Mutating a nanobody against a DUF1904 domain-containing protein

Target, a DUF1904 domain-containing protein: MPIIKFSGLEKEQVNQFSKNIQTIAELVKADPKNIFVIWENSEVFVTEPSTKPIYVTVEWMARPDKEQLLADFIVDYFKDYSQKVWVFFTDVNSKLYAHRKKLG

Starting nanobody, numbered sequentially along the chain: QVQLQESGGGLVQPGGSLRLSCAASGFTVSSYTMSWVRQAPGEGREWVSTIMKSSGSTYYADSVKGRFTIARDNVKNTLYLLMDSLKSDDTAVYYCARLPTALDGETYWGQGTQVTVSS

Predicted starting complex, target first:
Amino acid sequence: MPIIKFSGLEKEQVNQFSKNIQTIAELVKADPKNIFVIWENSEVFVTEPSTKPIYVTVEWMARPDKEQLLADFIVDYFKDYSQKVWVFFTDVNSKLYAHRKKLG
Amino acid sequence: QVQLQESGGGLVQPGGSLRLSCAASGFTVSSYTMSWVRQAPGEGREWVSTIMKSSGSTYYADSVKGRFTIARDNVKNTLYLLMDSLKSDDTAVYYCARLPTALDGETYWGQGTQVTVSS
């Protein structure tokens, strides 16, 4: 159940990325209905702004076996646009609530 | 025009080996993240292996780790899947795919090659 958040991109770039939710689900063996892509309308400031930096945070259950694969997919997806893609993972295993229930 | 053509499938005994090939045209295989995906009769598609364009790092589904090897040959512009220690569960149509990028959001698929592992 990854929630993938992008900073340093235009809304349309993130919308275009979101068309890959089915592909991501296949790669990481997840239900595509549980994958969210979020555009964070924010800029990333670095010492070399020509790198077009992208800061990505992923809120996900602990899936250490799939983290490198998802991070590499995101980096390779933006490789021809950006020279600096940073992906961070945060475990969220026990705090999901939906439909008036705790789902885990 | 982007085209992918798989070959090298066939009938093989359990414990046997095969090498699948995916000949690419219209693009350079090392410039894209490439995958193998399989589909058994009556099943959904199952991801098998991926090789990353930038790092060349390889990833495998748990069901094939230690038995299958993904590789690419830039001279022949061809992606390979080396399959060892084949099991009946490996029986499927195998497809190669070129994964999307920020500049081209399409997945490109080959037509598939049949692998049958039978006693």
């Amino acid at each position: 159940m990854p929630i993938i958040k992008f900073s340093g991109l235009e809304k349309e770039q993130v919308n275009q990325f979101s068309k890959n939710i089915q592909t991501i689900a296949e790669l990481v063996k997840a239900d595509p209905k549980n994958i969210f892509v979020i555009w964070e309308n924010s800029e990333v400031f670095v010492t070399e702004p020509s790198t077009k930096p992208i800061y990505v945070t992923v809120e996900w259950m602990a899936r250490p076996d799939k983290e490198q694969l998802l991070a590499d997919f995101i980096v390779d997806y933006f490789k021809d646009y950006s020279q600096k893609v940073w992906v961070f993972f945060t475990d969220v295993n026990s705090k999901l609530y939906a439909h008036r229930k705790k789902l885990g | 025009q982007v085209q992918l053509q798989e070959s090298g499938g066939g009938l093989v005994q359990p414990g046997g080996s095969l090498r699948l090939s995916c000949a690419a045209s219209g693009f350079t295989v090392s410039s894209y993240t490439m995958s193998w995906v399989r589909q058994a009769p009556g099943e959904g598609r199952e991801w098998v292996s991926t090789i990353m364009k930038s790092s060349g790092s390889t990833y495998y589904a748990d069901s094939v780790k230690g038995r299958f090897t993904i590789a690419r040959d830039n001279v022949k512009n061809t992606l390979y899947l080396l399959m060892d220690s084949l099991k009946s569960d490996d029986t499927a149509v195998y497809y190669c795919a070129r994964l999307p990028t920020a500049l081209d959001g399409e997945t490109y698929w080959g037509q598939g090659t049949q692998v049958t592992v039978s006693s």

Every structure and outcome here is a computed prediction, and none is a laboratory measurement.

1. Q: What happens when the binder's CDR3 takes Pro100Asn and Ala102Leu? A: The mutant ranks worse than its parent, the starting design. Pro100 rests against target Asn20, whereas Asn100 hydrogen-bonds to Asn20 and Tyr77. Leu102 keeps alanine's contacts with target Tyr77 and Phe78 and reaches Gln13 and Tyr81. The whole binder also shifts, gaining some contacts and losing others, so neither mutation can be singled out.

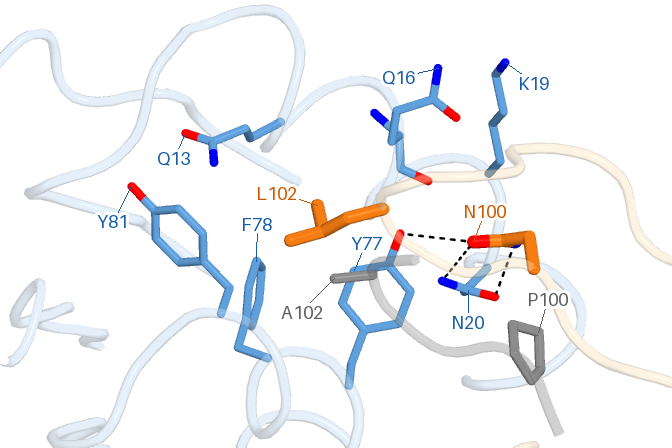
Ala102Leu and Pro100Asn, with old side chains in gray, new ones in orange, and target residues including Asn20, Tyr77 and Phe78 in blue. Only one of the repeated predictions is pictured each time, with dashes for its possible hydrogen bonds; the description keeps to bonds found in a majority of the models.

2. Q: How does Thr101Leu, also in CDR3, fare? A: Predicted affinity decreases sharply. Thr101 only grazes target Tyr77, yet with leucine the binder cannot be placed reliably. The small, β-branched threonine may support the loop's shape, but there are no dependable new contacts to confirm this.

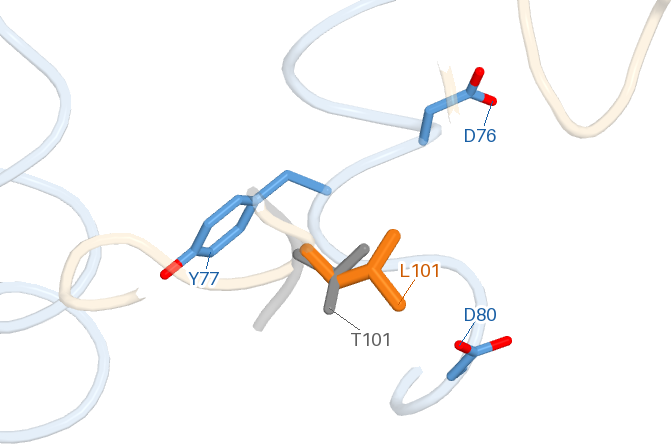
Thr101Leu, laid onto the parent's pose, beside target Asp76, Tyr77 and Asp80.

3. Q: What does Ala102Met do on its own? A: The ranking is essentially unchanged, and the parent stays. Methionine preserves the main-chain hydrogen bond to target Tyr77 and extends the packing from Tyr77 and Phe78 to Gln13 and Tyr81. This aromatic patch seems to have room for a larger side chain, though touching more of it is not enough.

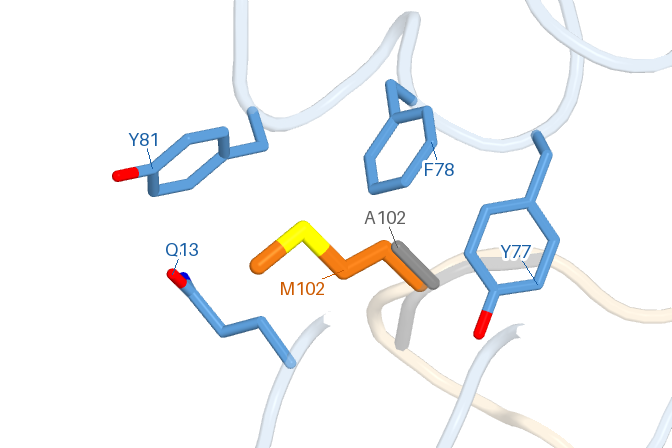
Ala102Met among target Gln13, Tyr77, Phe78 and Tyr81.

4. Q: What follows from Met52Phe in CDR2 with Gly105Tyr in CDR3? A: The modelled interface improves, and this mutant becomes the parent. Met52 lies against target Asp72 and Asp76; Phe52 also covers Leu69 and Phe73, nonpolar helix residues that suit an aromatic ring. Tyr105 meets target Gln16, where glycine only brushed Asn20. Binder Leu103 gains target Tyr81, while binder Trp47 and Tyr59 give up some packing. This mutant alone cannot divide the credit.

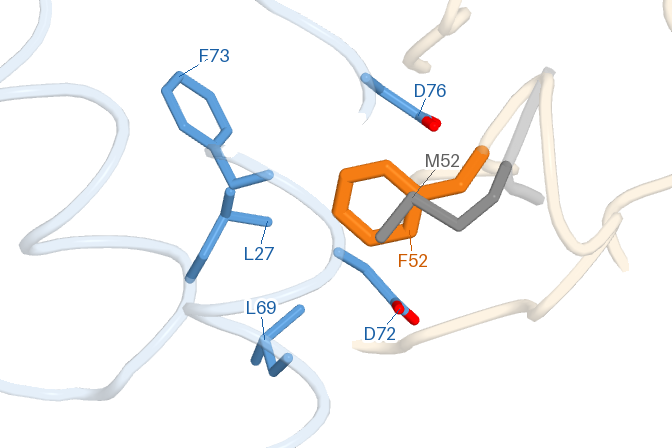
Met52Phe with target Leu69, Asp72, Phe73 and Asp76.

5. Q: What is the effect of Ser57Arg in CDR2? A: Predicted affinity increases, and the mutation is carried forward. Serine scarcely reaches target Asp72. Arginine forms a salt bridge with it and lies along target Gln68, so length combined with positive charge probably explains the gain.

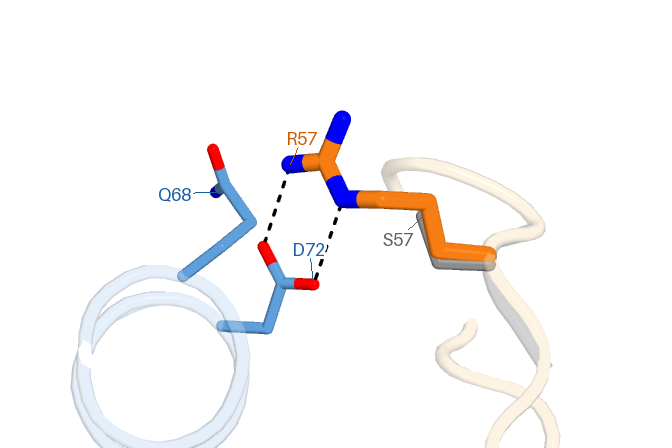
Ser57Arg beside target Gln68 and Asp72.

6. Q: What if Tyr105Gly restores the original CDR3 residue? A: The mutant ranks about level with the parent, which keeps Tyr105. Packing against target Gln16 disappears, and target Asp80 trades its salt bridge with binder Lys53 for hydrogen bonds to binder Thr101 and the Leu103 backbone. Since the tyrosine is dispensable here, Phe52 probably supplies the gain in mutant 4.

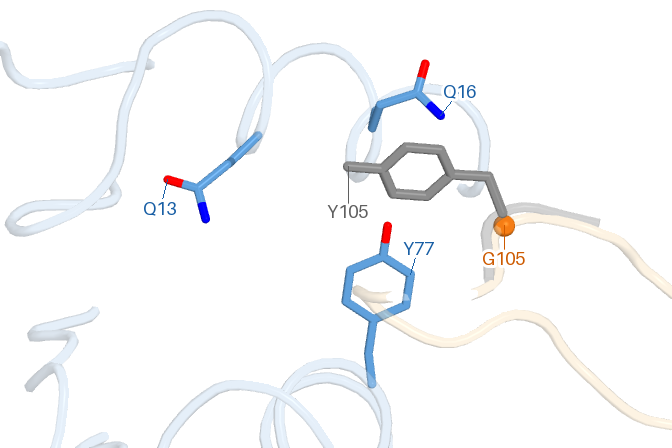
Tyr105Gly near target Gln13, Gln16 and Tyr77.

7. Q: How do Lys53Tyr in CDR2 and Ala102Ile in CDR3 perform together? A: The pair ranks better, giving a new parent. Tyr53 gives up lysine's salt bridge to target Asp80 but still lies against Asp76 and Lys79. Ile102 keeps the main-chain bond to target Tyr77 and adds Gln13 and Tyr81 to alanine's contacts. Binder Ser31, Tyr32 and Thr101 now engage target Lys79 too. Methionine at 102 reaches the same residues without benefit, so the gain may come from isoleucine's branched shape, the new contacts around Lys79, or both.

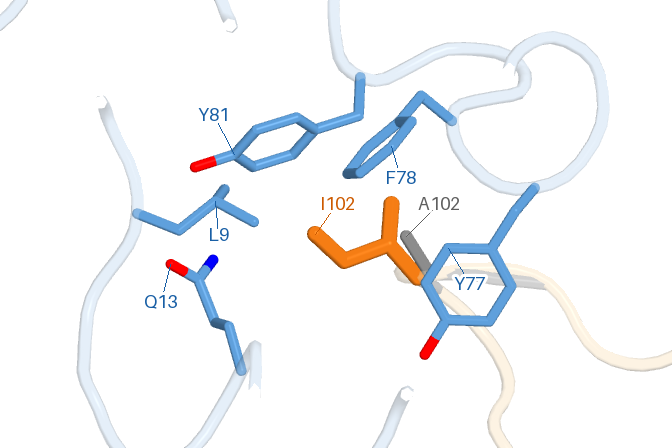
Ala102Ile among target Leu9, Gln13, Tyr77, Phe78 and Tyr81.

8. Q: What comes of Tyr32Asn in CDR1 with Ile102Asn? A: The modelled interface deteriorates greatly. Asn32 hardly reaches target Lys79, which the tyrosine leaned on. Asn102 retains target Tyr77 and Phe78 but loses Gln13 and Tyr81, and binder Tyr53, Thr101 and Leu103 also shed contacts. Small polar amides seem poor substitutes for these packing side chains, although their separate costs are unknown.

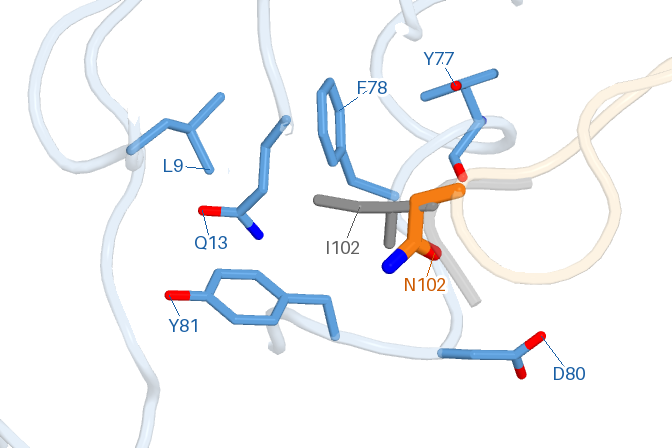
Ile102Asn with target Gln13, Tyr77, Phe78 and Tyr81.

9. Q: Where do Arg57Leu and Thr101Ile leave the design? A: It ranks worse. Leu57 cannot form the salt bridge to target Asp72 and only skims Gln68, while binder Tyr59 loses its own hydrogen bond to Asp72. Ile101 adds target Tyr77 to threonine's contact with Lys79. The losses at Asp72 plausibly outweigh this extra packing, though Ile101 could carry a cost too.

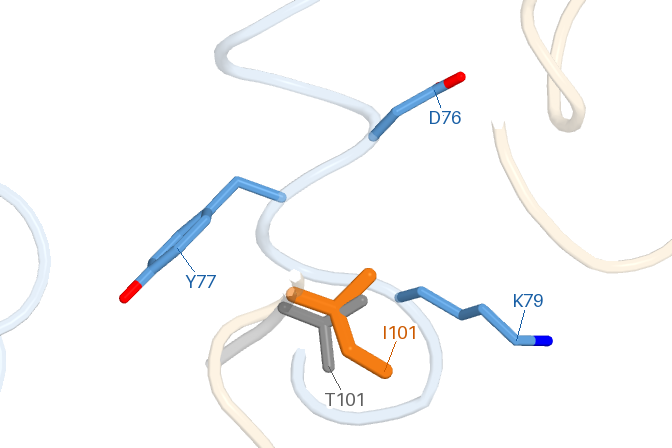
Thr101Ile beside target Asp76, Tyr77 and Lys79.

10. Q: What results from Tyr53Trp with Ile102Ala? A: Predicted affinity decreases. Trp53 contacts target Asp76 and Lys79 just as tyrosine does, so its larger ring finds no new partner. Ala102 withdraws from target Gln13 and Tyr81. Nearby, CDR3 gains hydrogen bonds to target Asp80 but loses some packing against Lys79 and Tyr77. The result fits a useful role for Ile102 without excluding a penalty from tryptophan.

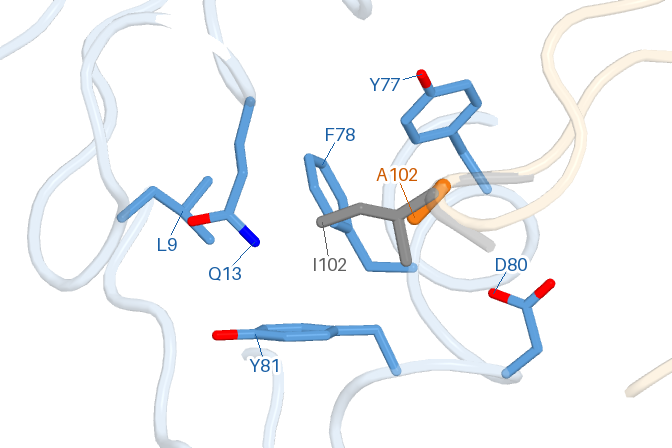
Ile102Ala with target Gln13, Tyr77, Phe78, Asp80 and Tyr81.

11. Q: What if Arg57Gly and Tyr59Arg move the arginine along CDR2? A: The modelled interface deteriorates. Gly57 makes no lasting contact, and Arg59 touches only target Leu69, without tyrosine's packing against Gln68 or its hydrogen bond to Asp72. The salt bridge to Asp72 is not rebuilt, suggesting that the charge helps only when suitably placed.

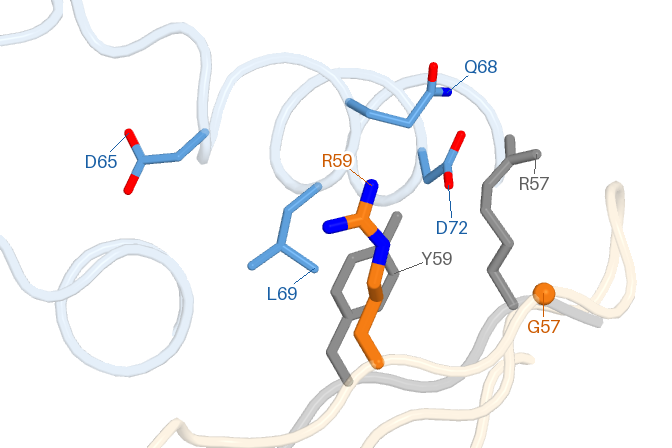
Tyr59Arg and Arg57Gly near target Asp65, Gln68, Leu69 and Asp72.

12. Q: How does the parent respond to Phe52Tyr and Arg57Ser? A: The mutant ranks far worse. Ser57 undoes the gain of mutant 5, losing the salt bridge to target Asp72 and the packing against Gln68. Tyr52 keeps phenylalanine's partners and hydrogen-bonds to the backbone of target Leu69, while binder Ser54 loses its backbone bond to target Asp76. Fitting a hydroxyl into a partly nonpolar site may add to the cost.

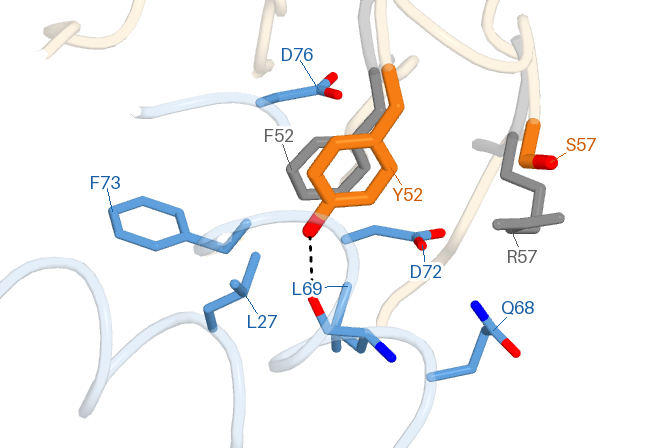
Phe52Tyr and Arg57Ser with target Gln68, Leu69, Asp72, Phe73 and Asp76.

13. Q: What do Arg57His and Ile102Met produce? A: There is a large decrease in predicted affinity. Histidine, shorter and usually neutral, hydrogen-bonds to target Gln68 and Asp72 but makes no salt bridge. Met102 has the same partners as isoleucine, yet binder Leu103 loses target Tyr81 and binder Tyr105 loses target Tyr77. Lost charge and a looser CDR3 may both contribute. New framework contacts, including a salt bridge from binder Glu46 to target Lys29, do not compensate.

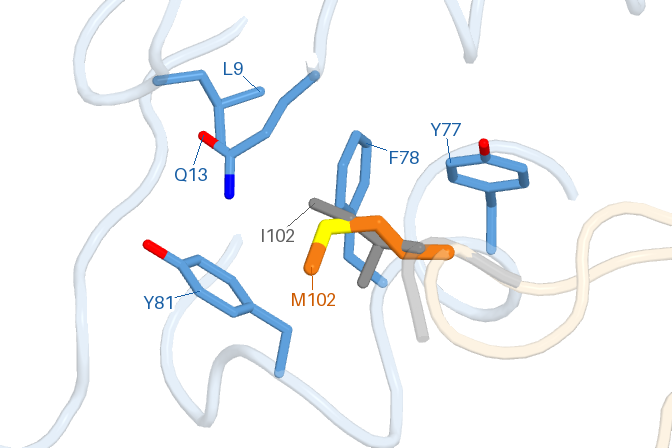
Ile102Met among target Leu9, Gln13, Tyr77, Phe78 and Tyr81.

14. Q: How do Leu103Ile and Tyr105Thr, both in CDR3, compare with the parent? A: Together they rank worse. Ile103 keeps leucine's contacts with target Asp80 and Tyr81, while Thr105 holds target Gln16 but no longer reaches Tyr77. That loss might matter, but removing Tyr105 is harmless in mutant 6, so the contacts do not fully explain the result.

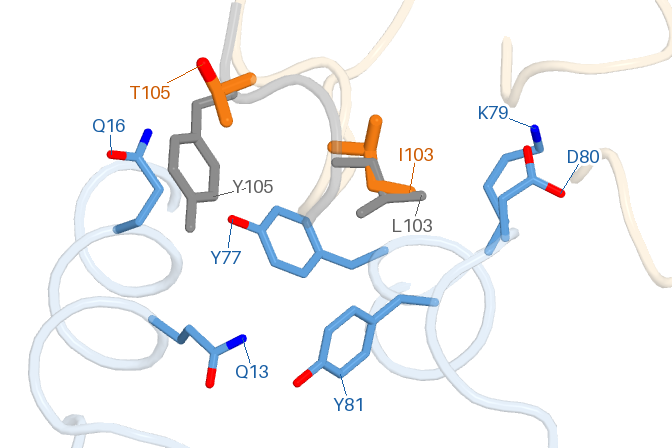
Leu103Ile and Tyr105Thr beside target Gln16, Tyr77, Asp80 and Tyr81.

15. Q: What happens with Ile102Gly and Tyr105Gly? A: The modelled interface deteriorates severely. Gly102 retains the main-chain bond to target Tyr77 but none of isoleucine's packing, and Gly105 lets go of target Gln16 and Tyr77. Other binder contacts with target Lys79 and Tyr81 fall away too. Given mutant 6, position 102 is the likelier cause, although two glycines together may also make the loop too flexible.

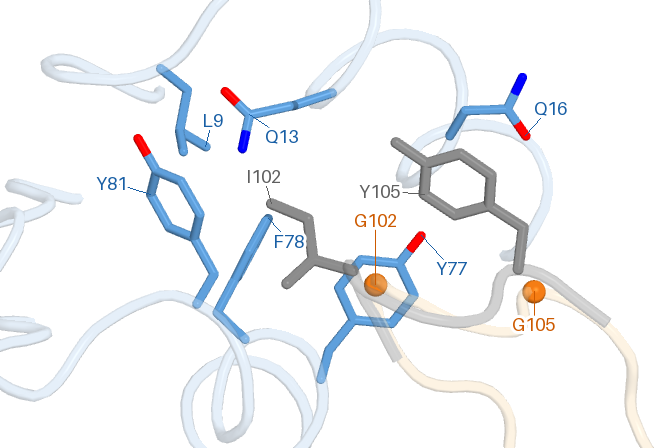
Ile102Gly and Tyr105Gly with target Gln13, Gln16, Tyr77, Phe78 and Tyr81.

16. Q: What is the outcome of Tyr59Phe with Ile102Glu? A: Predicted affinity decreases steeply. Phe59 still lies against target Gln68 and Leu69 but lacks the hydroxyl that bonds to Asp72. Glu102 hydrogen-bonds to target Gln13 and remains against Tyr77, Phe78 and Tyr81, while binder Leu103 and Tyr105 lose their aromatic partners. A carboxylate is probably costly to strip of water among these rings, and the missing hydroxyl may add to the loss.

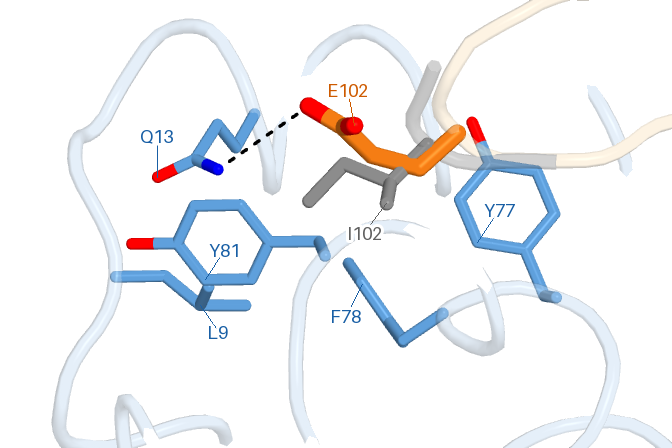
Ile102Glu among target Gln13, Tyr77, Phe78 and Tyr81.

17. Q: What do Tyr53Lys and Ser54Thr do in CDR2? A: This mutant ranks worse. Thr54 preserves serine's hydrogen bonds to target Asp76, and Lys53 regains the salt bridge to target Asp80. However, binder Ser31, Tyr32 and Thr101 all release target Lys79, reversing what happens in mutant 7. Tyrosine may therefore help by arranging its neighbours, though a cost from Thr54 remains possible.

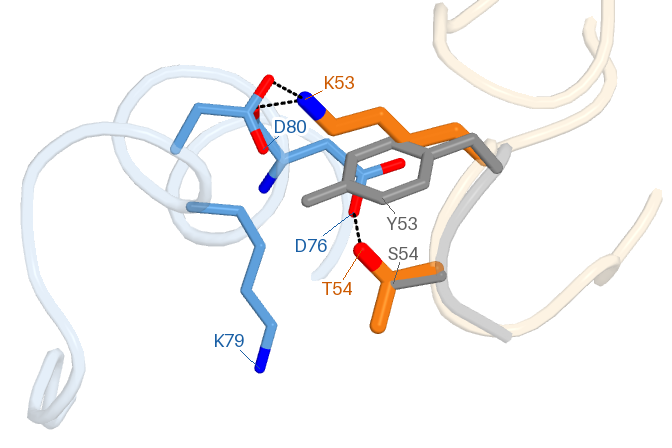
Tyr53Lys and Ser54Thr beside target Asp76, Lys79 and Asp80.

18. Q: How does the CDR2 pair Thr50Asn and Arg57Tyr fare? A: The modelled interface deteriorates. Binder position 50 makes only glancing contact with either side chain. Tyr57 keeps the packing against target Gln68 but loses the salt bridge to Asp72, which again suggests that arginine's charge matters beyond its bulk.

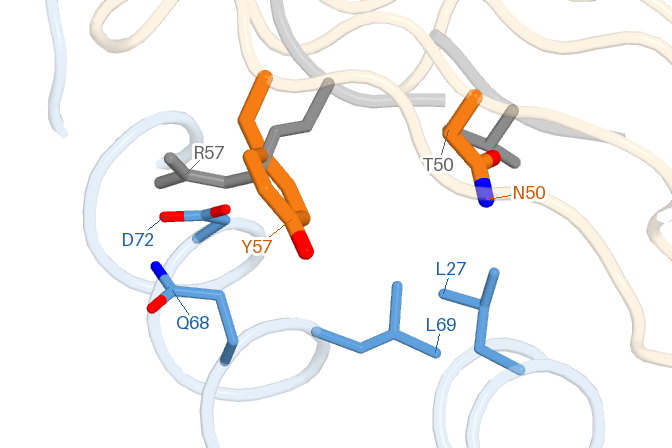
Arg57Tyr and Thr50Asn with target Leu27, Gln68, Leu69 and Asp72.

19. Q: What follows from Ile102Pro and Tyr105Trp? A: The mutant ranks far worse, and no reliable complex emerges. In the parent, both positions lie against target Tyr77, and Ile102 also bonds to it through the main chain. Proline lacks an amide hydrogen and restricts the backbone, so it may disrupt that pairing. The bulkier Trp105 could also interfere.

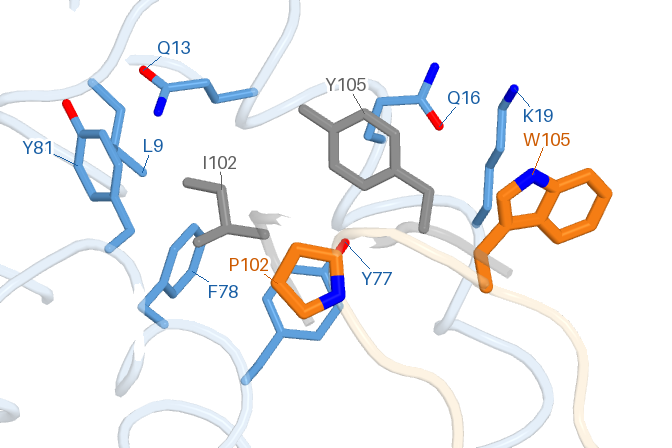
Ile102Pro and Tyr105Trp with target Gln13, Gln16, Tyr77, Phe78 and Tyr81.

The best design overall is mutant 7, which carries Met52Phe, Lys53Tyr, Ser57Arg, Ala102Ile and Gly105Tyr. It ranks far better than the starting nanobody, and its interface is predicted with confidence.

Its sequence: QVQLQESGGGLVQPGGSLRLSCAASGFTVSSYTMSWVRQAPGEGREWVSTIFYSSGRTYYADSVKGRFTIARDNVKNTLYLLMDSLKSDDTAVYYCARLPTILDYETYWGQGTQVTVSS

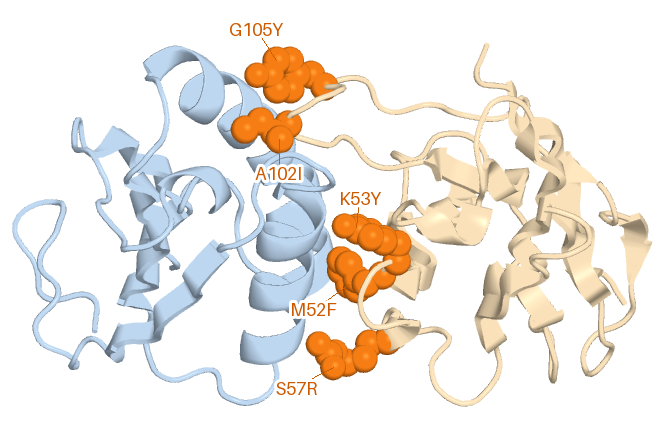
The whole final complex, with the target pale blue, the binder pale orange and the side chains that differ from the start as orange spheres.

In CDR2, the predictions favor a mix of packing and polar bonds. Binder Phe52 covers target Leu69 and Phe73, while binder Arg57 and Tyr59 meet target Asp72 with a salt bridge and a hydrogen bond. Arg57 has the clearest support, since it helps on its own and every mutant replacing it ranks worse, albeit alongside a second mutation. Binder Thr33 and Ser54 offer small hydroxyl side chains to target Asp76, and Tyr53 joins Ser31, Tyr32 and Thr101 around target Lys79.

In CDR3, the predictions favor a β-branched, nonpolar isoleucine at 102, set against target Gln13, Tyr77, Phe78 and Tyr81 with its backbone bonded to Tyr77. Binder Leu103 extends this patch, while the evidence for Tyr105 is weaker.

The predictions disfavor leucine at binder position 101 and, judging from paired mutations, loss of the charge at 57, loss of the tyrosine at 59, and glycine, proline, asparagine or glutamate at 102. Extra contacts alone do not ensure higher predicted affinity: framework Trp47 gains target Thr23 and a hydrogen bond to Glu26 only in mutants that rank worse.